# Substitutions in a nanobody against an anti-sigma-factor antagonist

A lysine projects from a strand near the N terminus of the target, an anti-sigma-factor antagonist from Gammaproteobacteria. Beside that strand lie a helix and a tyrosine-bearing loop, completing the site for a 124-residue nanobody. All structures and binding changes here are computed predictions, not experimental observations.

Target sequence: MTIKISGRFDFSKHQDFINAYKAYPKGEMGFVVDLAEAEYMDSSAMGMLLQLREHSSKVKDSVVLANGNDAINEILKIANFGKLFLIK

Starting nanobody: QVQLQESGGGLVQAGGSLRLSCAASGRIDDDFSMGWFRQAPGKEREFVATVDLSDGRTVYADFVKGRFTLSRDNAKNMVYLQMNSLKPEDTAVYYCGAIRPRIDSSRGEPGVYWGQGTQVTVSS

Numbering runs sequentially along each chain, not by an antibody scheme. Substitutions are always in the nanobody, and each mutant is compared with the parent sequence, the best design so far.

1. CDR3 Gly108 has no steady contact with the target. Does predicted binding rise after G108S? No, it falls sharply. No reliable pose emerges, and the contacts do not explain why.

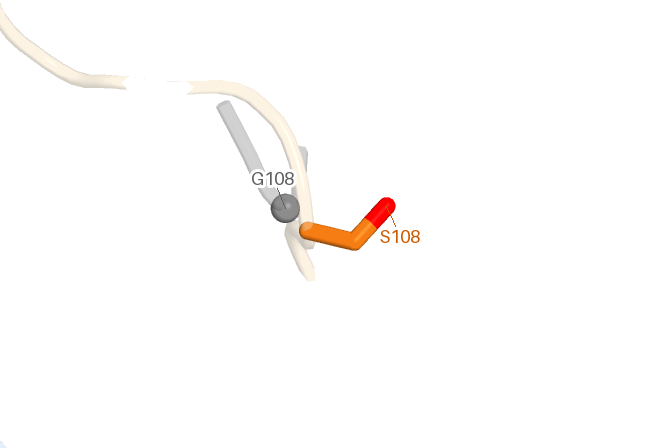
G108S is shown with the old residue gray and the new orange; target residues, blue in close-ups, are too distant to appear. In every panel, a dashed line is a polar contact in that particular model; only those that persist from model to model count as bonds in the text.

2. In CDR1, Asp31 forms a salt bridge with target Lys4, and Ser33 grazes target Tyr24. In CDR3, Arg102 meets target Lys4, Ser6 and Glu37, while Ile103 sits between the target's strand and helix. Would D31E+S33Y+R102K+I103V be preferred over the parent sequence? No, the parent is predicted to bind far better. The mutant cannot be placed confidently, and no single substitution can be blamed.

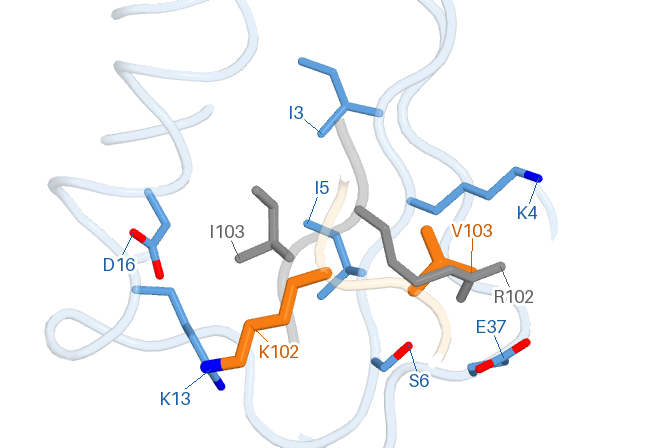
I103V+R102K is overlaid on the parent's pose near target Lys4, Ser6, Lys13 and Glu37.

3. CDR3 Ile99 rests against target Ala20 and Tyr24. How does predicted affinity change with I99V? It drops steeply. The pose becomes uncertain, suggesting that this nonpolar patch needs isoleucine's particular reach and shape.

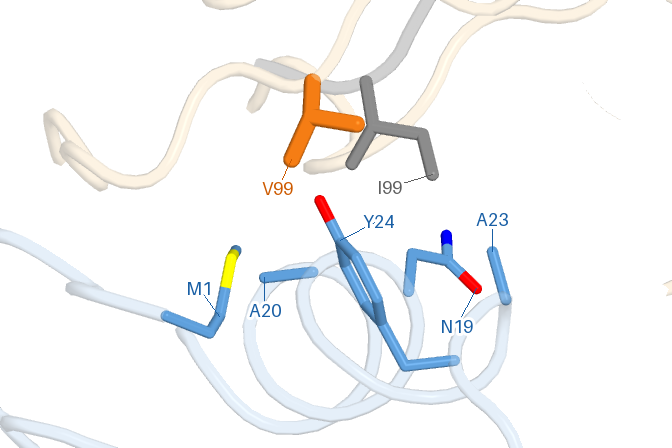
I99V is shown with target Ala20, Ala23 and Tyr24.

4. CDR3 Pro101 lies against target Met1, Thr2 and Ile3 and pairs its backbone with target Lys4; Gly108 has no steady partner. Would P101I+G108S loosen the grip? No, the modelled grip tightens, and this mutant becomes the parent sequence. Ile101 keeps the backbone bond but loses the packing. Also gone are the Asp31 salt bridge, Val59's contact with target Met29, and Asp62's approach to like-charged target Glu28. Since G108S alone fares badly, P101I probably drives the gain, perhaps by relaxing the backbone for strand pairing.

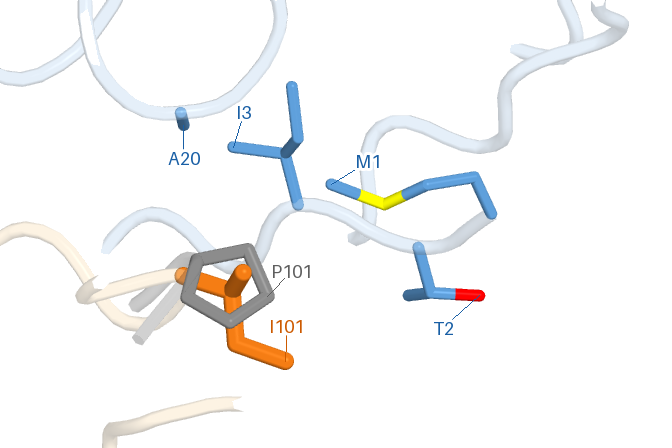
P101I is shown with target Met1, Thr2, Ile3 and Ala20.

5. CDR3 Val112 leans on target Asn19. Would V112D hurt binding? No, it is predicted to help greatly, and it is carried forward. Asp112 only brushes target Lys22, while framework Phe37 gains contact with target Tyr24 and some packing elsewhere is lost. Attraction between the carboxylate and the lysine may contribute, although no salt bridge appears.

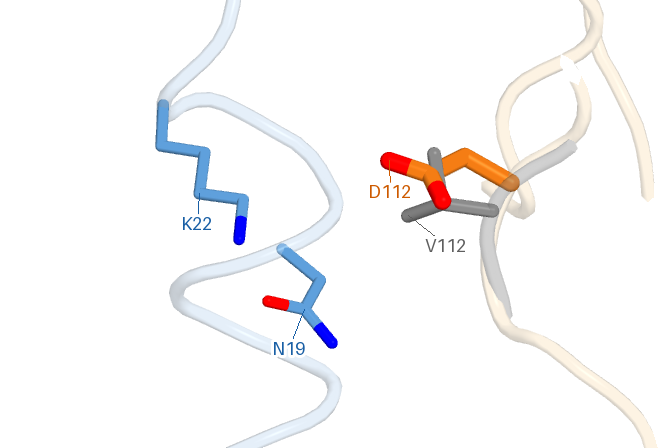
V112D is shown with target Asn19 and Lys22.

6. In CDR2, Thr50 now hydrogen-bonds to target Tyr24, and Asp52 forms a salt bridge with target Lys4. Ile103 nestles against target Ile5, Lys13 and Asp16, and Asp104 contacts target Ser6 and Lys13. Is T50S+D52N+I103L+D104A bad news for binding? It is predicted to be neither good nor bad, so the parent stays. The CDR2 bonds disappear, but Leu103 keeps the backbone bonds to target Lys4 and Ser6 and also reaches target Ile3 and Phe17. Added packing may offset the polar losses.

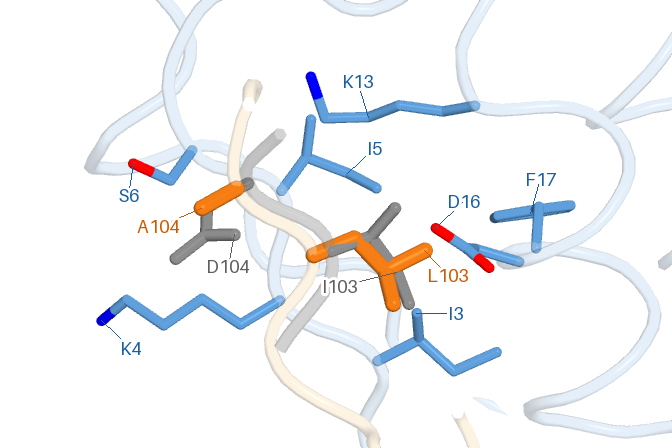
I103L+D104A is shown with target Ile3, Ile5, Ser6, Lys13 and Phe17.

7. CDR2 Ser54 hydrogen-bonds to target Lys4, and Ile103 occupies the groove between strand and helix. Does predicted binding rise after S54Y+I103H? No, it falls a long way. No dependable pose is found. Polar histidine may suit the groove poorly, though the bulky tyrosine could also contribute.

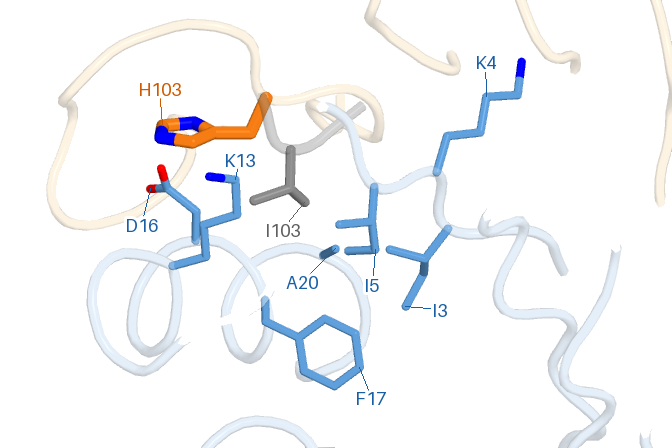
I103H is overlaid on the parent's pose among target Ile3, Ile5, Asp16 and Phe17.

8. Ile99 touches target Ala20, and Ile103 lies beside target Ile5 and Asp16. Would I99F+I103E be preferred over the parent sequence? No, the parent is expected to bind much better. The mutant has no settled pose. Burying a carboxylate near an aspartate is plausibly costly, but its effect cannot be separated from that of Phe99.

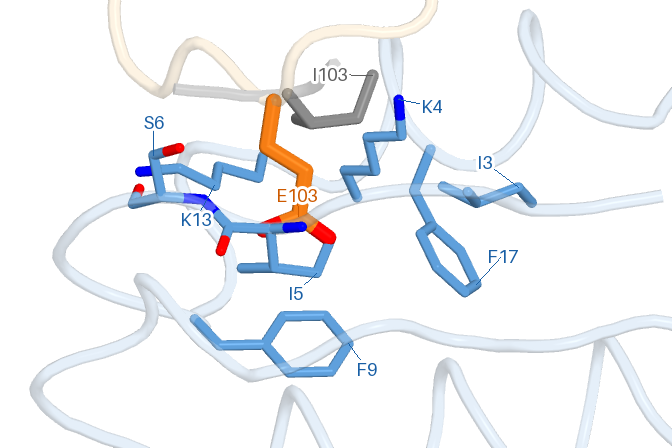
I103E is overlaid on the parent's pose near target Ile5, Phe9, Lys13 and Phe17.

9. CDR1 Asp30 makes no lasting contact, and CDR2 Asp55 skims target Lys4. What happens to predicted affinity with D30S+D55T? It holds steady, and the parent is kept. Ser30 remains unengaged and Thr55 still skims the lysine, so neither charge seems important.

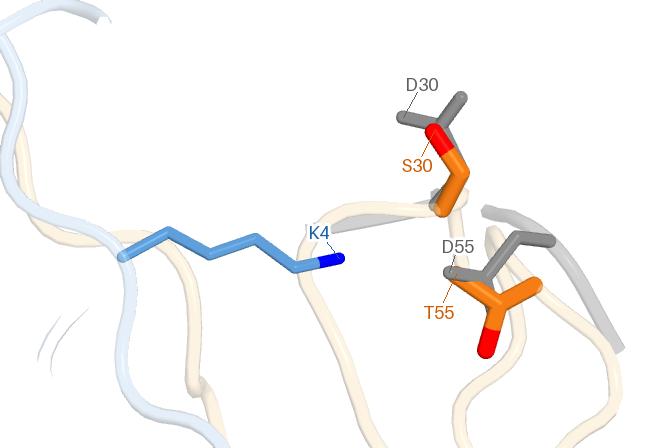
D30S+D55T is shown with target Lys4.

10. Ile103 contacts target Ile5, Lys13 and Asp16. Would the I103F mutant lose grip? Yes, its modelled grip loosens greatly. Phe103 keeps the backbone bonds and adds target Ile3, Phe17 and Ala20, but framework Phe37 and Trp114 lose target Tyr24 and Ala23, respectively. The larger ring may shift the whole nanobody, so touching more residues locally need not help.

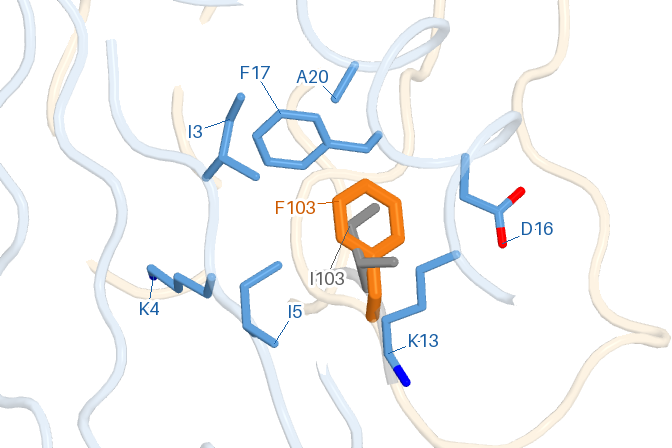
I103F is shown with target Ile3, Ile5, Phe17 and Ala20.

11. Thr50 and Asp52 bond to target Tyr24 and Lys4, respectively, and CDR2 Arg57 grazes target Thr2. Arg102 forms a salt bridge with target Glu37. Would T50A+D52S+R57T+R102F hurt binding? Yes, it is predicted to hurt badly. The pose is unreliable. Mutant 6 tolerates losing the same CDR2 bonds, which casts suspicion on R102F without isolating it.

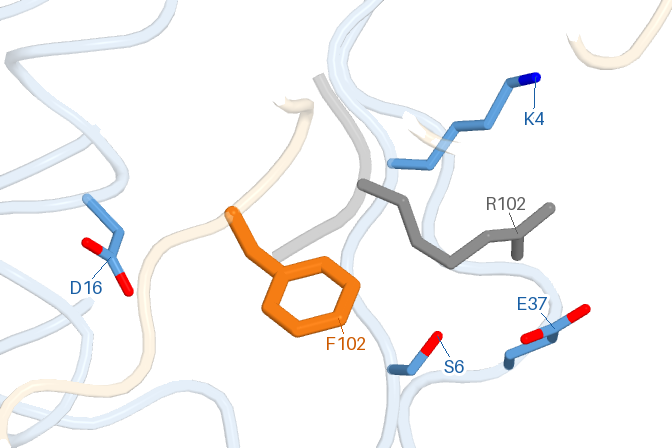
R102F is overlaid on the parent's pose near target Lys4, Ser6 and Glu37.

12. CDR1 Ser33 lightly touches target Tyr24. Is S33H bad news for binding? Yes, predicted binding is weaker. His33 hydrogen-bonds to that tyrosine and meets target Met1, but Asp52 loses its salt bridge and Asp62 approaches target Glu28. Accommodating the ring may cost more than its contacts repay.

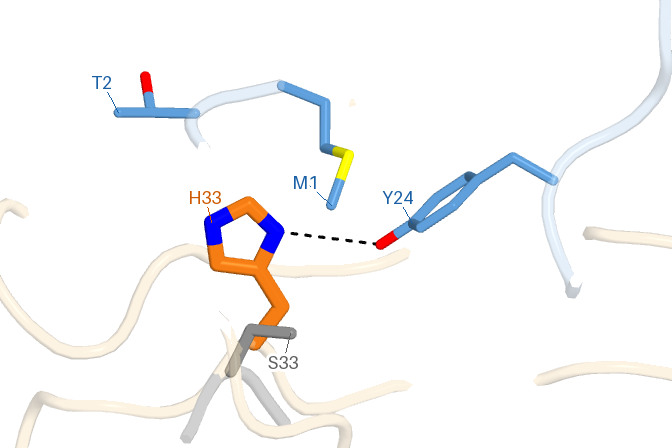
S33H is shown with target Met1, Thr2 and Tyr24.

13. Neither CDR1 Asp29 nor CDR2 Thr58 steadily touches the target. Does predicted binding rise after D29S+T58I? No, it stays flat, and the parent remains. The new residues are equally unengaged, which probably explains the result.

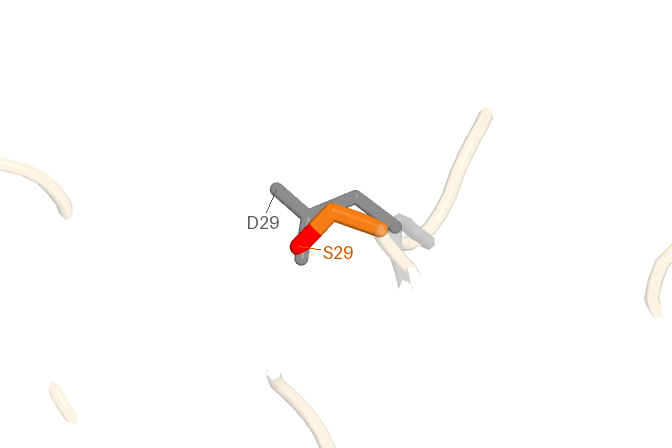
D29S is shown with no target residue near enough to draw.

14. Asp52 and Ser54 both hold target Lys4, Ile103 fills the groove, and Asp104 contacts target Ser6 and Lys13. Would D52S+S54A+I103L+D104E be preferred over the parent sequence? No, the parent is predicted to bind better. Leu103 packs as in mutant 6, Glu104 makes only glancing contact, and CDR2 releases the lysine. Mutant 6 has similar losses without a penalty, so the contacts leave the difference unexplained.

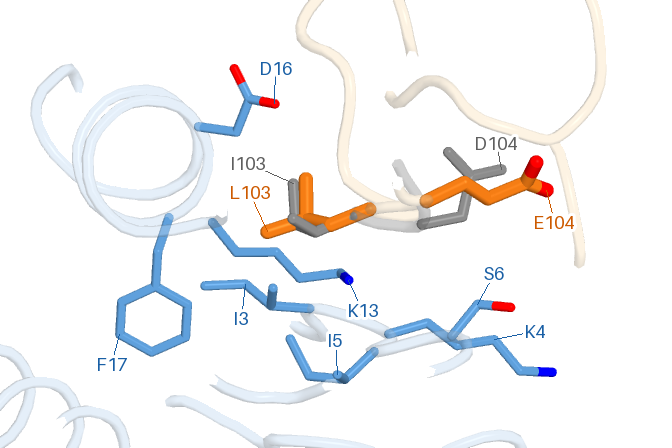
I103L+D104E is shown with target Ile5, Ser6, Lys13 and Phe17.

15. Asp29, Thr58 and CDR3 Gly111 lack steady contacts, while Ser33 grazes target Tyr24. Would D29S+S33A+T58I+G111S loosen the grip? No, the computed grip tightens, making this the parent sequence. Ser111 lies against target Asn19 and hydrogen-bonds to it through backbone and side chain. Nanobody Arg100 gains a salt bridge with target Asp16, and Ala33 still grazes the tyrosine. Because D29S+T58I is neutral by itself, G111S is a plausible source of the gain, though S33A may share it.

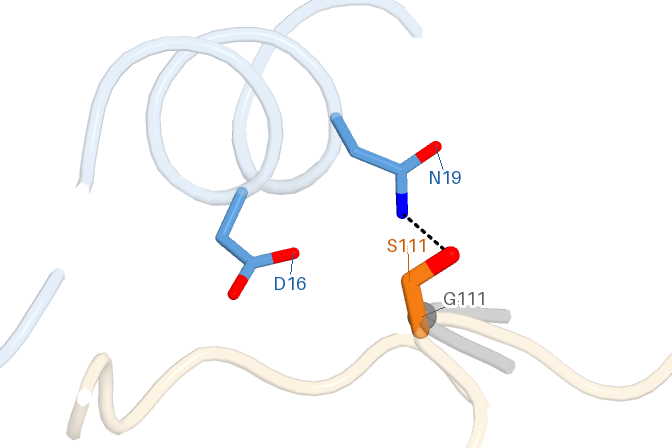
G111S is shown with target Asp16 and Asn19.

16. Asp55 and Ile58 have no steady partners, Ile101 pairs its backbone with target Lys4, and Asp112 now brushes target Asn19. Would D55T+I58T+I101K+D112S hurt binding? Yes, a large loss is predicted. Lys101 keeps the backbone bond, but Asp52 and Ser54 release target Lys4, and Ser111 loses its backbone bond to target Asn19. Adding positive charge while removing acids may suit this lysine-bearing surface poorly.

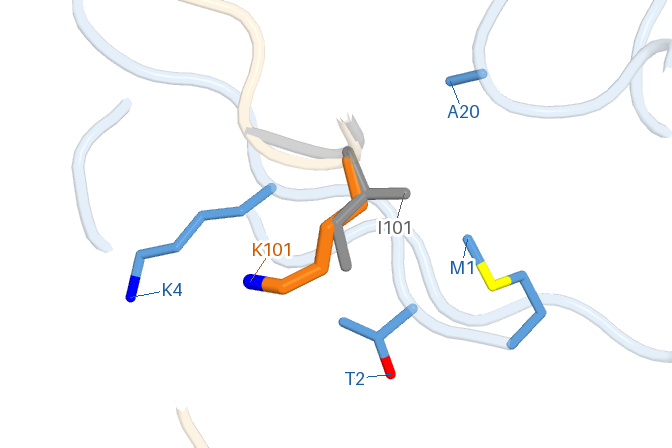
I101K is shown with target Met1, Thr2, Lys4 and Ala20.

17. Ser54 bonds to target Lys4, and Asp104 rests on target Ser6. Ser111 bonds to target Asn19, which Asp112 brushes. Is S54Y+D104E+S111A+D112K bad news for binding? Yes, the prediction is much worse. Tyr54 and Ala111 lose the serines' hydrogen bonds, while Glu104 and Lys112 make only faint contact. The lost bonds and the charge reversal are both plausible causes.

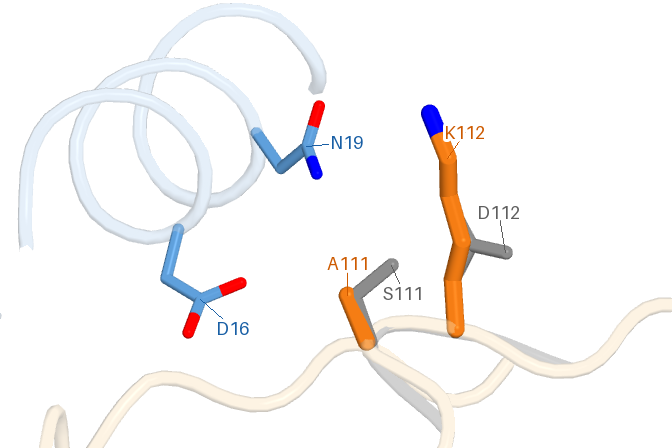
S111A+D112K is shown with target Asp16 and Asn19.

18. Ser54 hydrogen-bonds to target Lys4, and Ile103 sits against target Ile5, Lys13 and Asp16. Does predicted binding rise after S54T+I103N? No, it falls heavily. No trustworthy pose results. Asparagine is probably too polar for the groove, although S54T is not tested separately.

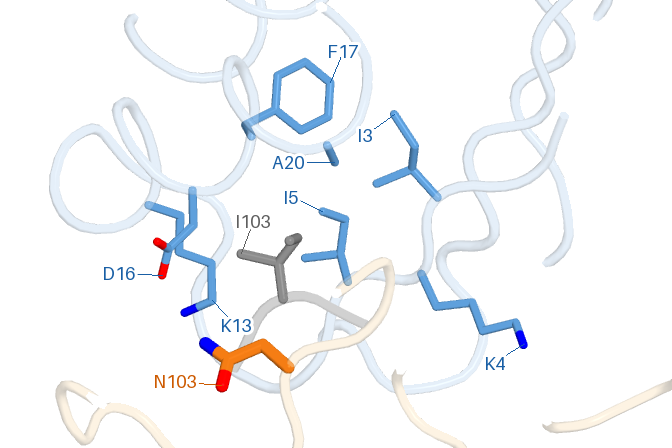
I103N is overlaid on the parent's pose among target Ile3, Ile5, Lys13 and Phe17.

19. Ala33 grazes target Tyr24, Thr50 bonds to it, Ile99 touches target Ala20, and Asp104 meets target Ser6. Would A33K+T50I+I99Y+D104T be preferred over the parent sequence? No, the parent is predicted to bind far better. The mutant's placement is uncertain. Larger side chains at 33, 50 and 99 may together crowd the area around the target's tyrosine.

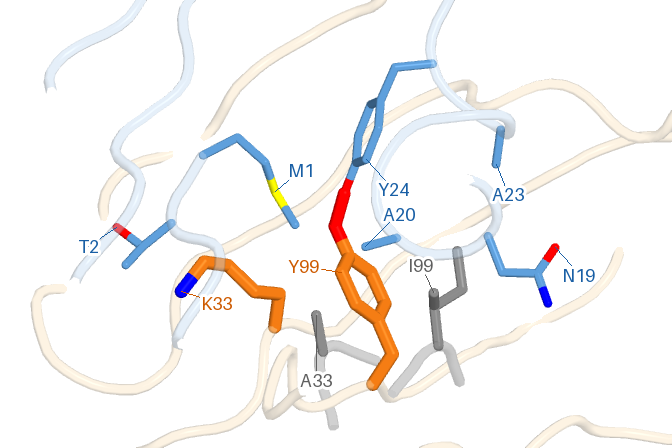
I99Y+A33K is shown with target Met1, Ala20, Ala23 and Tyr24.

The best design overall is mutant 15, which carries D29S+S33A+T58I+P101I+G108S+G111S+V112D and is predicted to bind far better than the starting nanobody.

Final sequence: QVQLQESGGGLVQAGGSLRLSCAASGRISDDFAMGWFRQAPGKEREFVATVDLSDGRIVYADFVKGRFTLSRDNAKNMVYLQMNSLKPEDTAVYYCGAIRIRIDSSRSEPSDYWGQGTQVTVSS

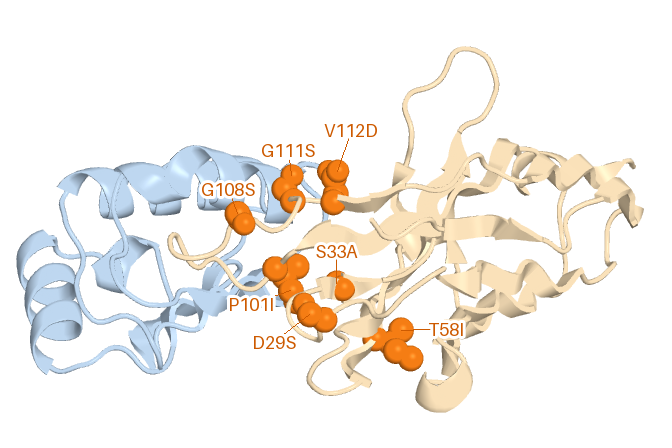
The final complex is shown with the target pale blue, the nanobody pale orange and the substituted side chains as orange spheres.

The predictions favor a CDR3 that pairs with the target's strand, using the backbones of positions 101 and 103 to bond with target Lys4 and Ser6. Isoleucine appears to suit 101. Position 103 favors a medium aliphatic side chain, with isoleucine retained and leucine tolerated in one combination. Ile99 covers target Ala20, while framework Phe37 and Phe47 and CDR2 Thr50 meet the target's loop around Ala23 and Tyr24.

Around this core, the favored design supplies polar partners: Arg102 for target Glu37, Arg100 for target Asp16, and Ser111 for target Asn19. Asp52 and Ser54 engage target Lys4, though losing those bonds is not always costly. Aspartate at nanobody position 112 gives the clearest predicted gain from a single substitution.

In the nanobody, the predictions argue against valine at 99, phenylalanine at 103 and histidine at 33. With less certainty, because the substitutions come in groups, they also disfavor polar residues at 103, aromatic rings at 54, 99 or 102, and lysine at 101 or 112.